Side-chain replacements in a minibinder designed against a DUF1579 protein

The target was a DUF1579 domain-containing protein from Pseudoroseomonas.

Target sequence: MKTDIRDEHRWLHRLIGAWRFEGGCETEGEPSGRFEGRETVRGLGEAWIIGEGEGHSPEGQPHRSLMTLGYDPARGRFVGNFVSSMMTHQWVYEGGLSGETLVLDTMGPSFTGEDGLVAYQDIITFEADGVRRLTSRMRQNSGWKQVVEAVYRREG

Starting binder sequence: MLTLTIKSLGIKVKLPDEIVEALKELTKEAAPYFPYFPFPSKEEKKAIKKLIKENNPEVPDEFINEVFSDILDIFFKAVASGDEDFSSVKKYAQ

All structures and binding effects described here were computed, and none was measured.

1. The replacement E66R was predicted to be severely damaging. In the parent sequence, E66 of binder helix 4 lay against target Q140 and S142 and hydrogen-bonded to both the side chain and backbone of S142. The candidate could not be placed reliably on the target. Arginine is longer, oppositely charged and a hydrogen-bond donor, so it probably could not do the carboxylate's job.

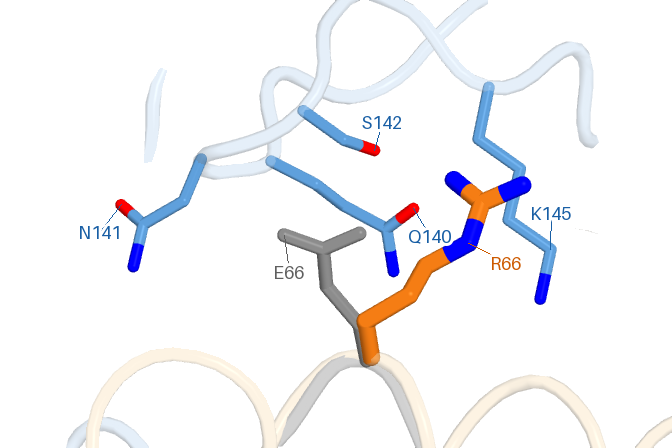
E66R overlaid on the parent's pose near target Q140, S142 and K145, with the old side chain gray, the new one orange and target residues blue. In every panel, a dashed line is a polar contact in that particular model; the text counts only contacts that most of the models share.

2. K49P was tolerated in the prediction but not adopted. K49, in binder helix 3, had hydrogen-bonded to the backbone of target T112, whereas proline made no lasting contact. Binder K42 also lost its salt bridge to target D115. Neither interaction seemed essential.

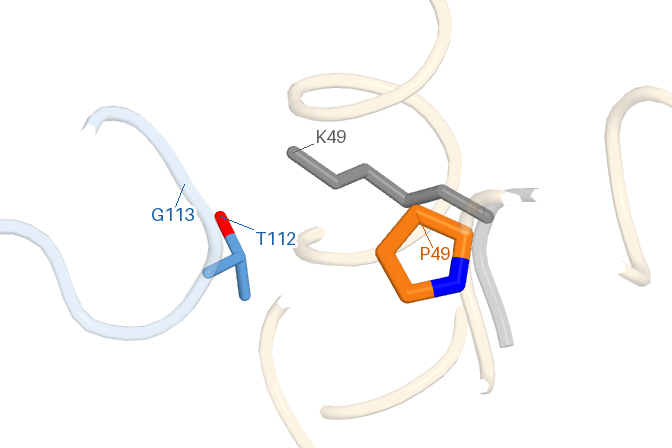
K49P beside target T112 and G113.

3. Together, P35E, F37T and F68V fell far behind in the prediction. P35 and F37, in binder helix 2, had rested on target F35 and F111 respectively, and F68, in helix 4, on target T112. No dependable binding pose remained. Exchanging nonpolar rings for charged or smaller groups plausibly weakened the packing, though no single replacement could be blamed.

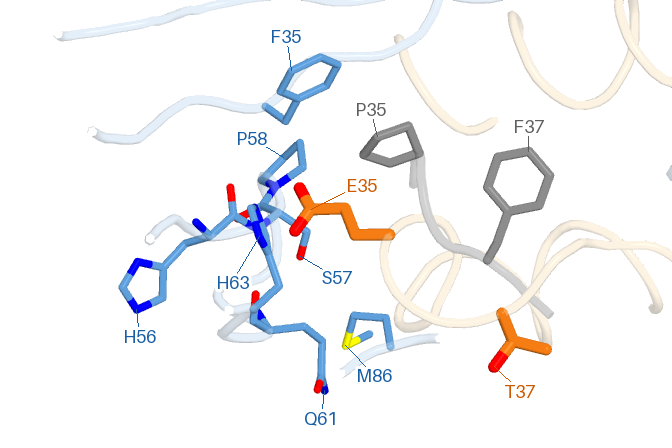
P35E and F37T overlaid on the parent's pose, with target F35, H63 and M86.

4. Y36H underperformed in silico. Y36 of binder helix 2 had nestled among target H63, F82, S84 and M86, and the model with histidine was too uncertain to assign contacts. The smaller, more polar ring may have covered this partly hydrophobic patch less well.

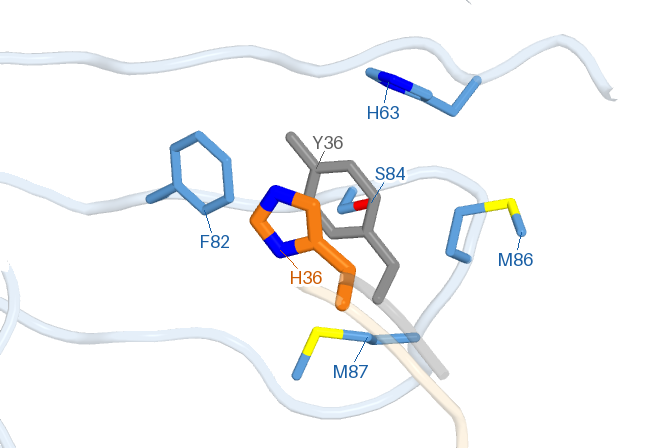
Y36H among target H63, F82, S84 and M86.

5. E66I was predicted to be highly damaging. Isoleucine could not reproduce the glutamate's hydrogen bonds to target S142, and the candidate's position on the target became uncertain. Since both a basic and a hydrophobic residue fared badly here, the site appeared to need a hydrogen-bond acceptor.

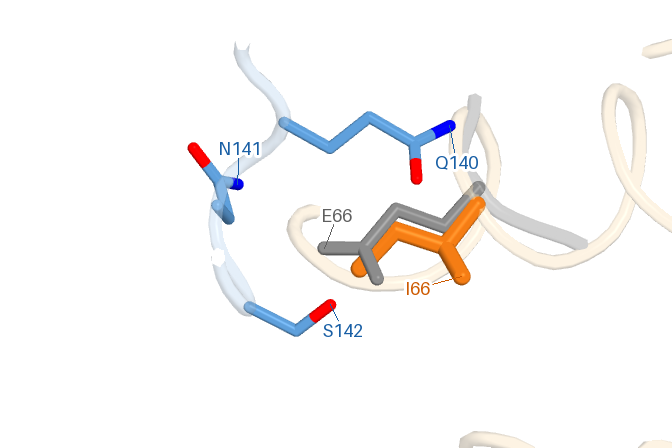
E66I overlaid on the parent's pose beside target Q140, N141 and S142.

6. The candidate combining P32V, Y33H and E62R came out behind in the prediction. In the loop before binder helix 2, P32 had touched target E59 and hydrogen-bonded through its backbone to S57, while Y33 lay against target Q61 and M86. The backbone of binder E62, in helix 4, had bonded to target N141. No trustworthy pose emerged, leaving a looser loop, a smaller ring and a reversed charge as possible causes.

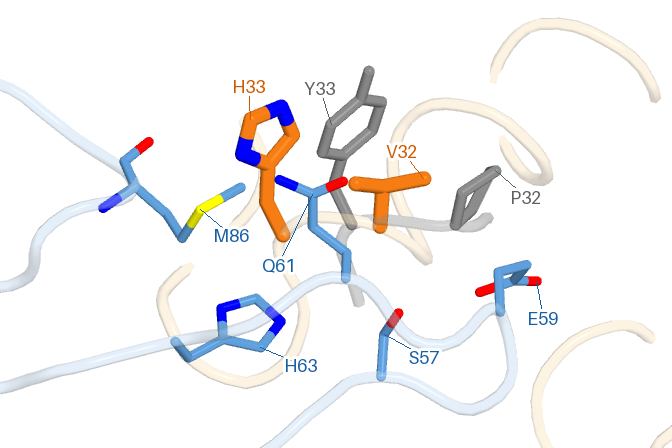
P32V and Y33H near target S57, E59, Q61 and M86.

7. K45R made little difference in silico, and the parent sequence was kept. The lysine, in binder helix 3, had hydrogen-bonded to the backbone of target S110 and leaned on F111 and T112. Arginine stayed against T112 and bonded to the backbone of G113 instead, apparently an even trade along the same loop.

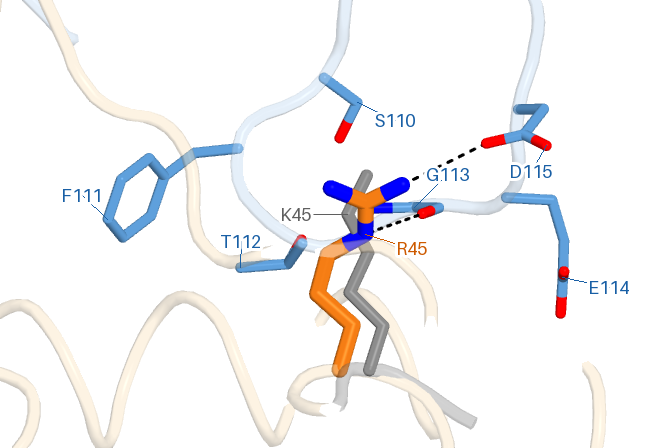
K45R along the target loop from S110 to D115.

8. Y36E was predicted to be damaging. The tyrosine had covered target H63, F82, S84 and M86, but the glutamate candidate found no well-defined placement. As with histidine, the result suggested that this surface preferred a large, mostly nonpolar side chain to a smaller polar one.

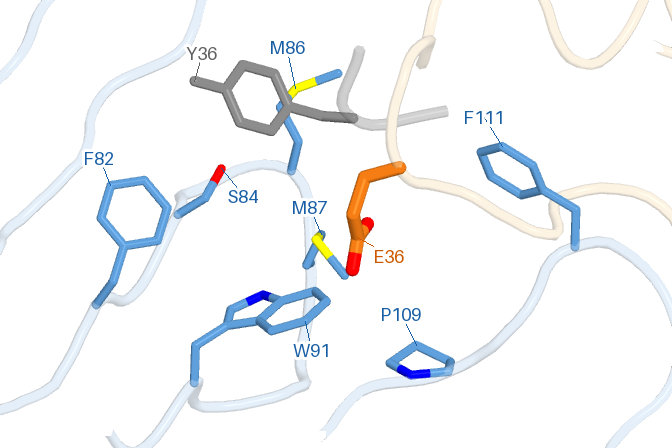
Y36E overlaid on the parent's pose near target F82, S84 and M86.

9. A80M outperformed the parent sequence in silico and was carried forward. A80, in binder helix 4, had reached only target S32. Methionine lay against target R34 and P58, and its backbone hydrogen-bonded to R34. The long, flexible side chain probably gained by covering a proline ring and an arginine stem beyond alanine's reach.

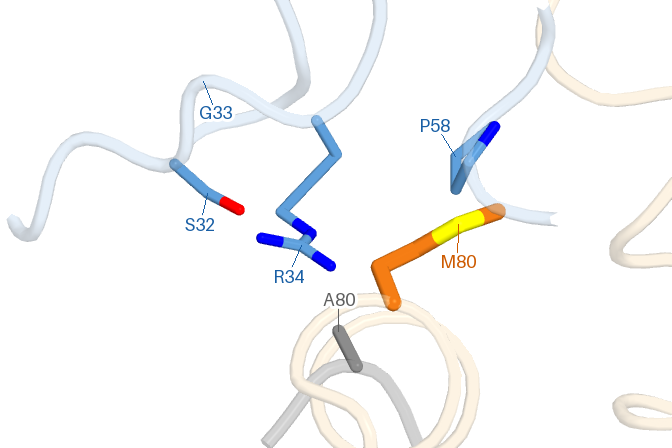
A80M with target S32, R34 and P58.

10. With N65F, the candidate came out behind in the prediction. N65 of binder helix 4 had touched and hydrogen-bonded to target E114. Phenylalanine spread across target T112, G113 and E114 and bonded to T112 through its backbone, but the hydrogen bond to E114 was gone. Broader contact apparently did not compensate for losing a polar partner to that acidic residue.

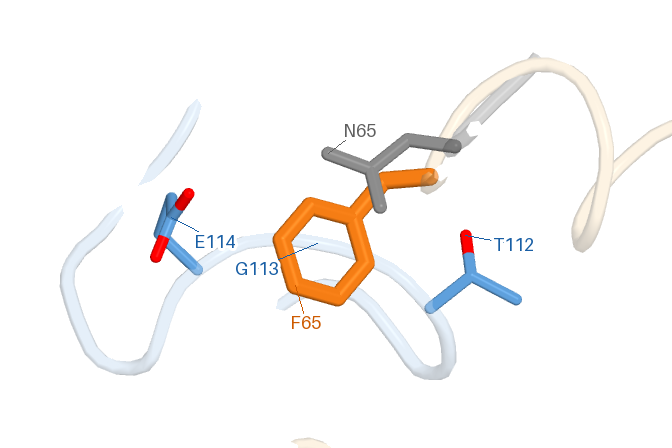
N65F against target T112, G113 and E114.

11. P35S was predicted to be tolerated, without displacing the parent sequence. Binder P35 had rested on target F35 and V148, whereas serine held no consistent contact. Binder Y36 also drew away from target F82, S84 and M86, while binder K49 gained a salt bridge to target E114. These changes may have offset one another.

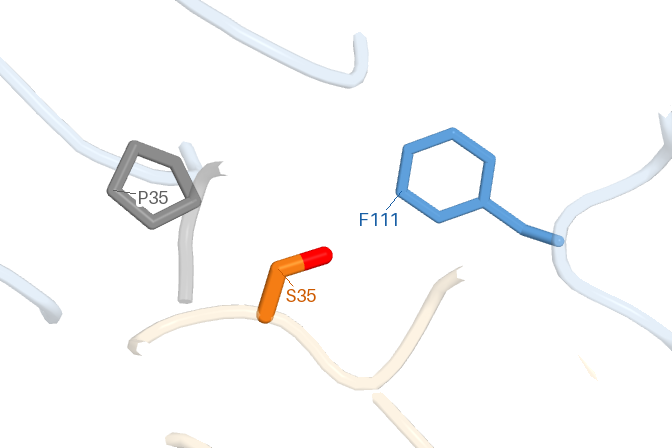
P35S near target F111, with the parent overlaid on the new pose.

12. The combination of P35S, K77A and S81Q finished level with the parent sequence in the prediction and was set aside. Binder S35 met target C25 in place of the proline's partners, F35 and V148. In helix 4, A77 touched target S32 where lysine had made no stable contact, and Q81 grazed target P31 and S32 where serine had grazed R34. These small rearrangements brought no evident net gain.

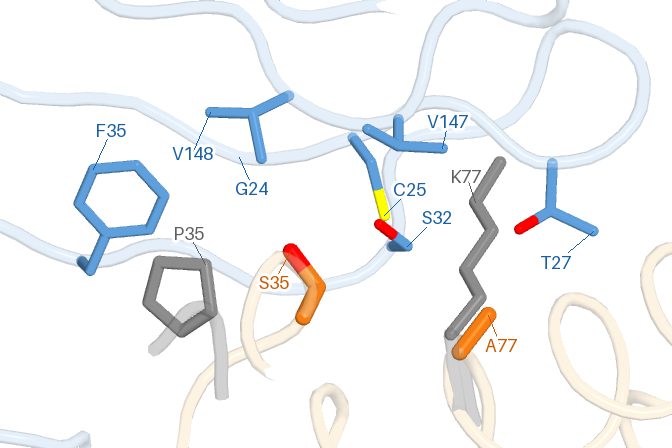
P35S and K77A with target C25, T27, S32 and F35.

13. F39W, P40K and K77A were together predicted to be advantageous, and this candidate became the parent sequence. F39, in binder helix 2, had lain against target F111, yet W39 made no persistent contact. Neither residue at loop position 40 engaged the target, and A77 merely brushed target T27 and S32. Elsewhere, binder K49 gained a salt bridge to target E114 and binder S69 a hydrogen bond to target K145, while M80 lost its bond to target R34. Contacts at the replaced positions did not explain the gain, and no one replacement could be credited.

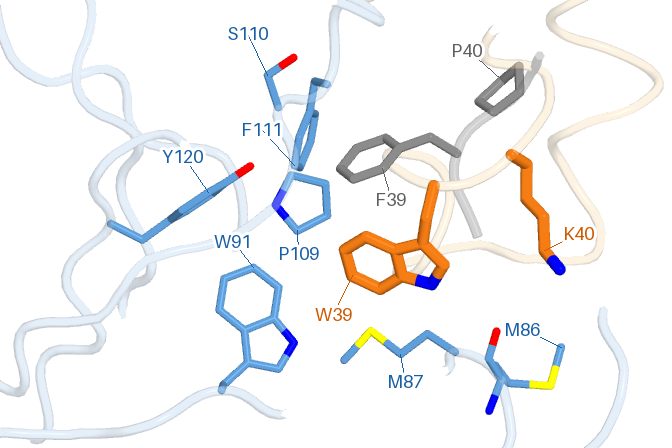
F39W and P40K near target M87, W91, P109 and F111.

14. K45F was neutral in the prediction and was not retained. The lysine had hydrogen-bonded to the backbone of target F111 and lain along T112 and G113, whereas phenylalanine only skimmed F111. Binder K7 gained a salt bridge to target E28, which may have compensated. With arginine also tolerated, position 45 appeared permissive.

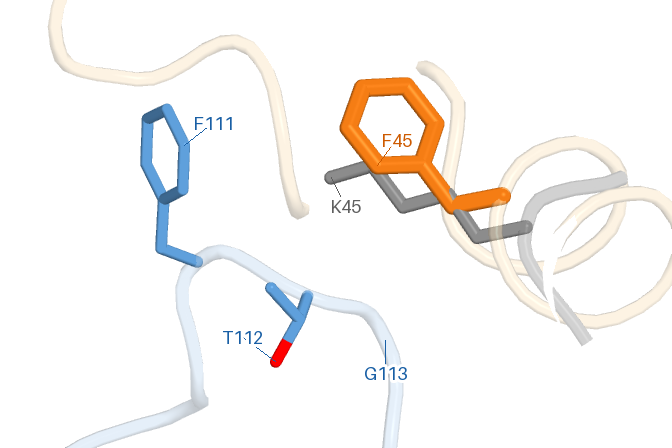
K45F beside target F111, T112 and G113.

15. P35S, applied to the current parent sequence, came out ahead in the prediction and was adopted. Proline had lain on target F35, whereas serine touched target M86 and hydrogen-bonded to E59 through both side chain and backbone. Unlike proline, serine offers a hydroxyl and a backbone NH to a carboxylate, which probably helped. Binder W39 also reached target H89, and binder F34 and M80 settled against target P58. Having been neutral earlier, this replacement seemed to depend on the surrounding sequence.

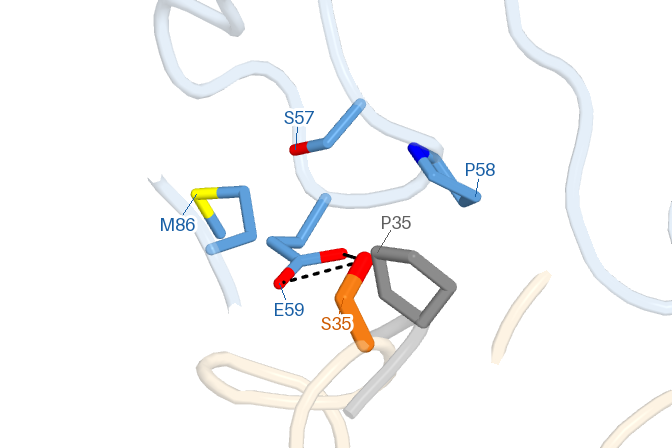
P35S with target P58, E59 and M86, the parent overlaid on the new pose.

16. A candidate carrying F37Y, K45I and E66D underperformed in silico. Binder Y37 lay against target P109, where phenylalanine had grazed F111. I45 lost the lysine's hydrogen bond to the target F111 backbone and only brushed T112 and G113. D66 kept the hydrogen bonds to target N141 and S142 but lost its packing against S142. Binder S35 also lost its backbone bond to target E59 and its contact with M86. The cost could not be traced to one replacement.

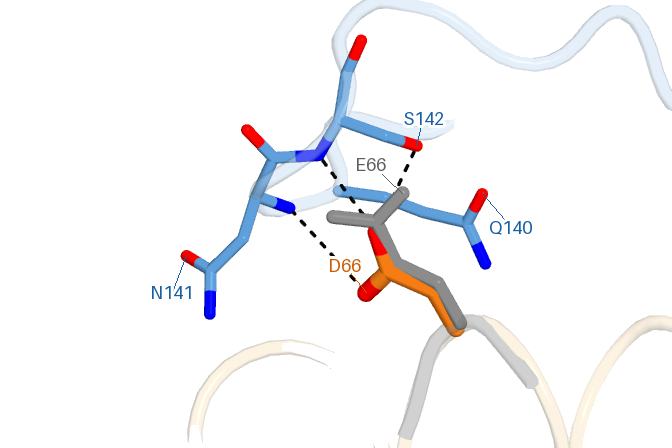
E66D beside target Q140, N141 and S142.

17. F34K was predicted to be damaging. F34 of binder helix 2 had lain against target C25 and P58, with its backbone hydrogen-bonded to E59. Lysine made only glancing contact with target C25 and S32. A flexible, charged chain was probably a poor substitute for a ring on this nonpolar surface.

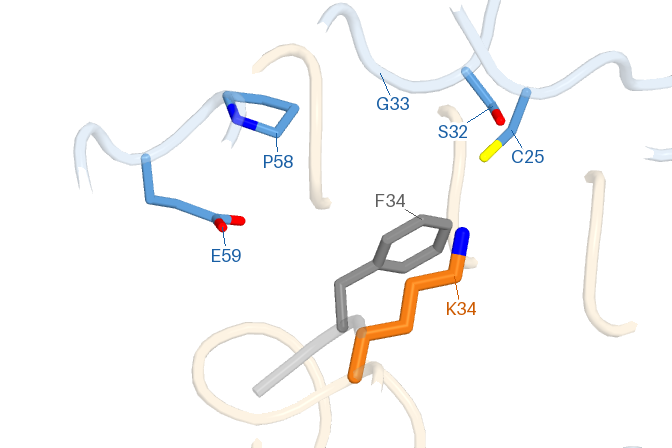
F34K near target C25, S32, P58 and E59.

The best design overall was candidate 15, which carried P35S, F39W, P40K, K77A and A80M. It far outperformed the starting binder in silico, and its interface was predicted with confidence.

Final binder sequence: MLTLTIKSLGIKVKLPDEIVEALKELTKEAAPYFSYFPWKSKEEKKAIKKLIKENNPEVPDEFINEVFSDILDIFFAAVMSGDEDFSSVKKYAQ

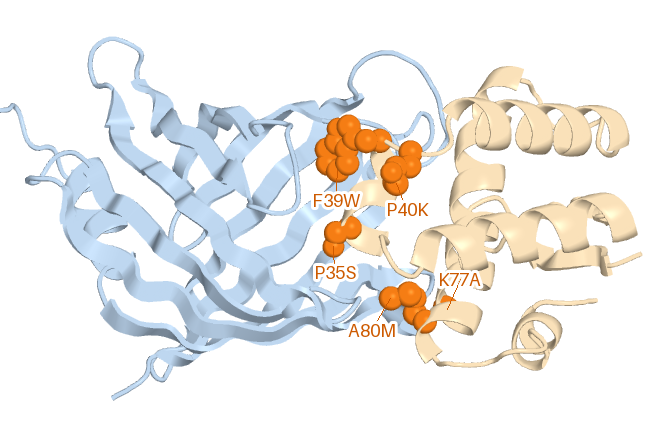
The final complex, with the target pale blue, the binder pale orange and the side chains that differ from the start shown as orange spheres.

The predictions favored large, mostly nonpolar side chains at binder positions 34, 36 and 80: phenylalanine against target C25 and P58, tyrosine against M86, and methionine against S32 and P58. In the final model, binder W39 also covered target M87, H89, W91 and P109, although its contribution was never isolated.

Among polar contacts, the predictions favored glutamate at binder position 66 for the target Q140–S142 segment, asparagine at 65 for target E114 and, in the final background, serine at 35 for target E59. Binder S69, D70 and D73 engaged target K145 but were never varied. Positions 45 and 49 were more forgiving. The changes to avoid, by these predictions, were arginine or isoleucine at binder position 66 above all, followed by histidine or glutamate at 36, lysine at 34 and phenylalanine at 65.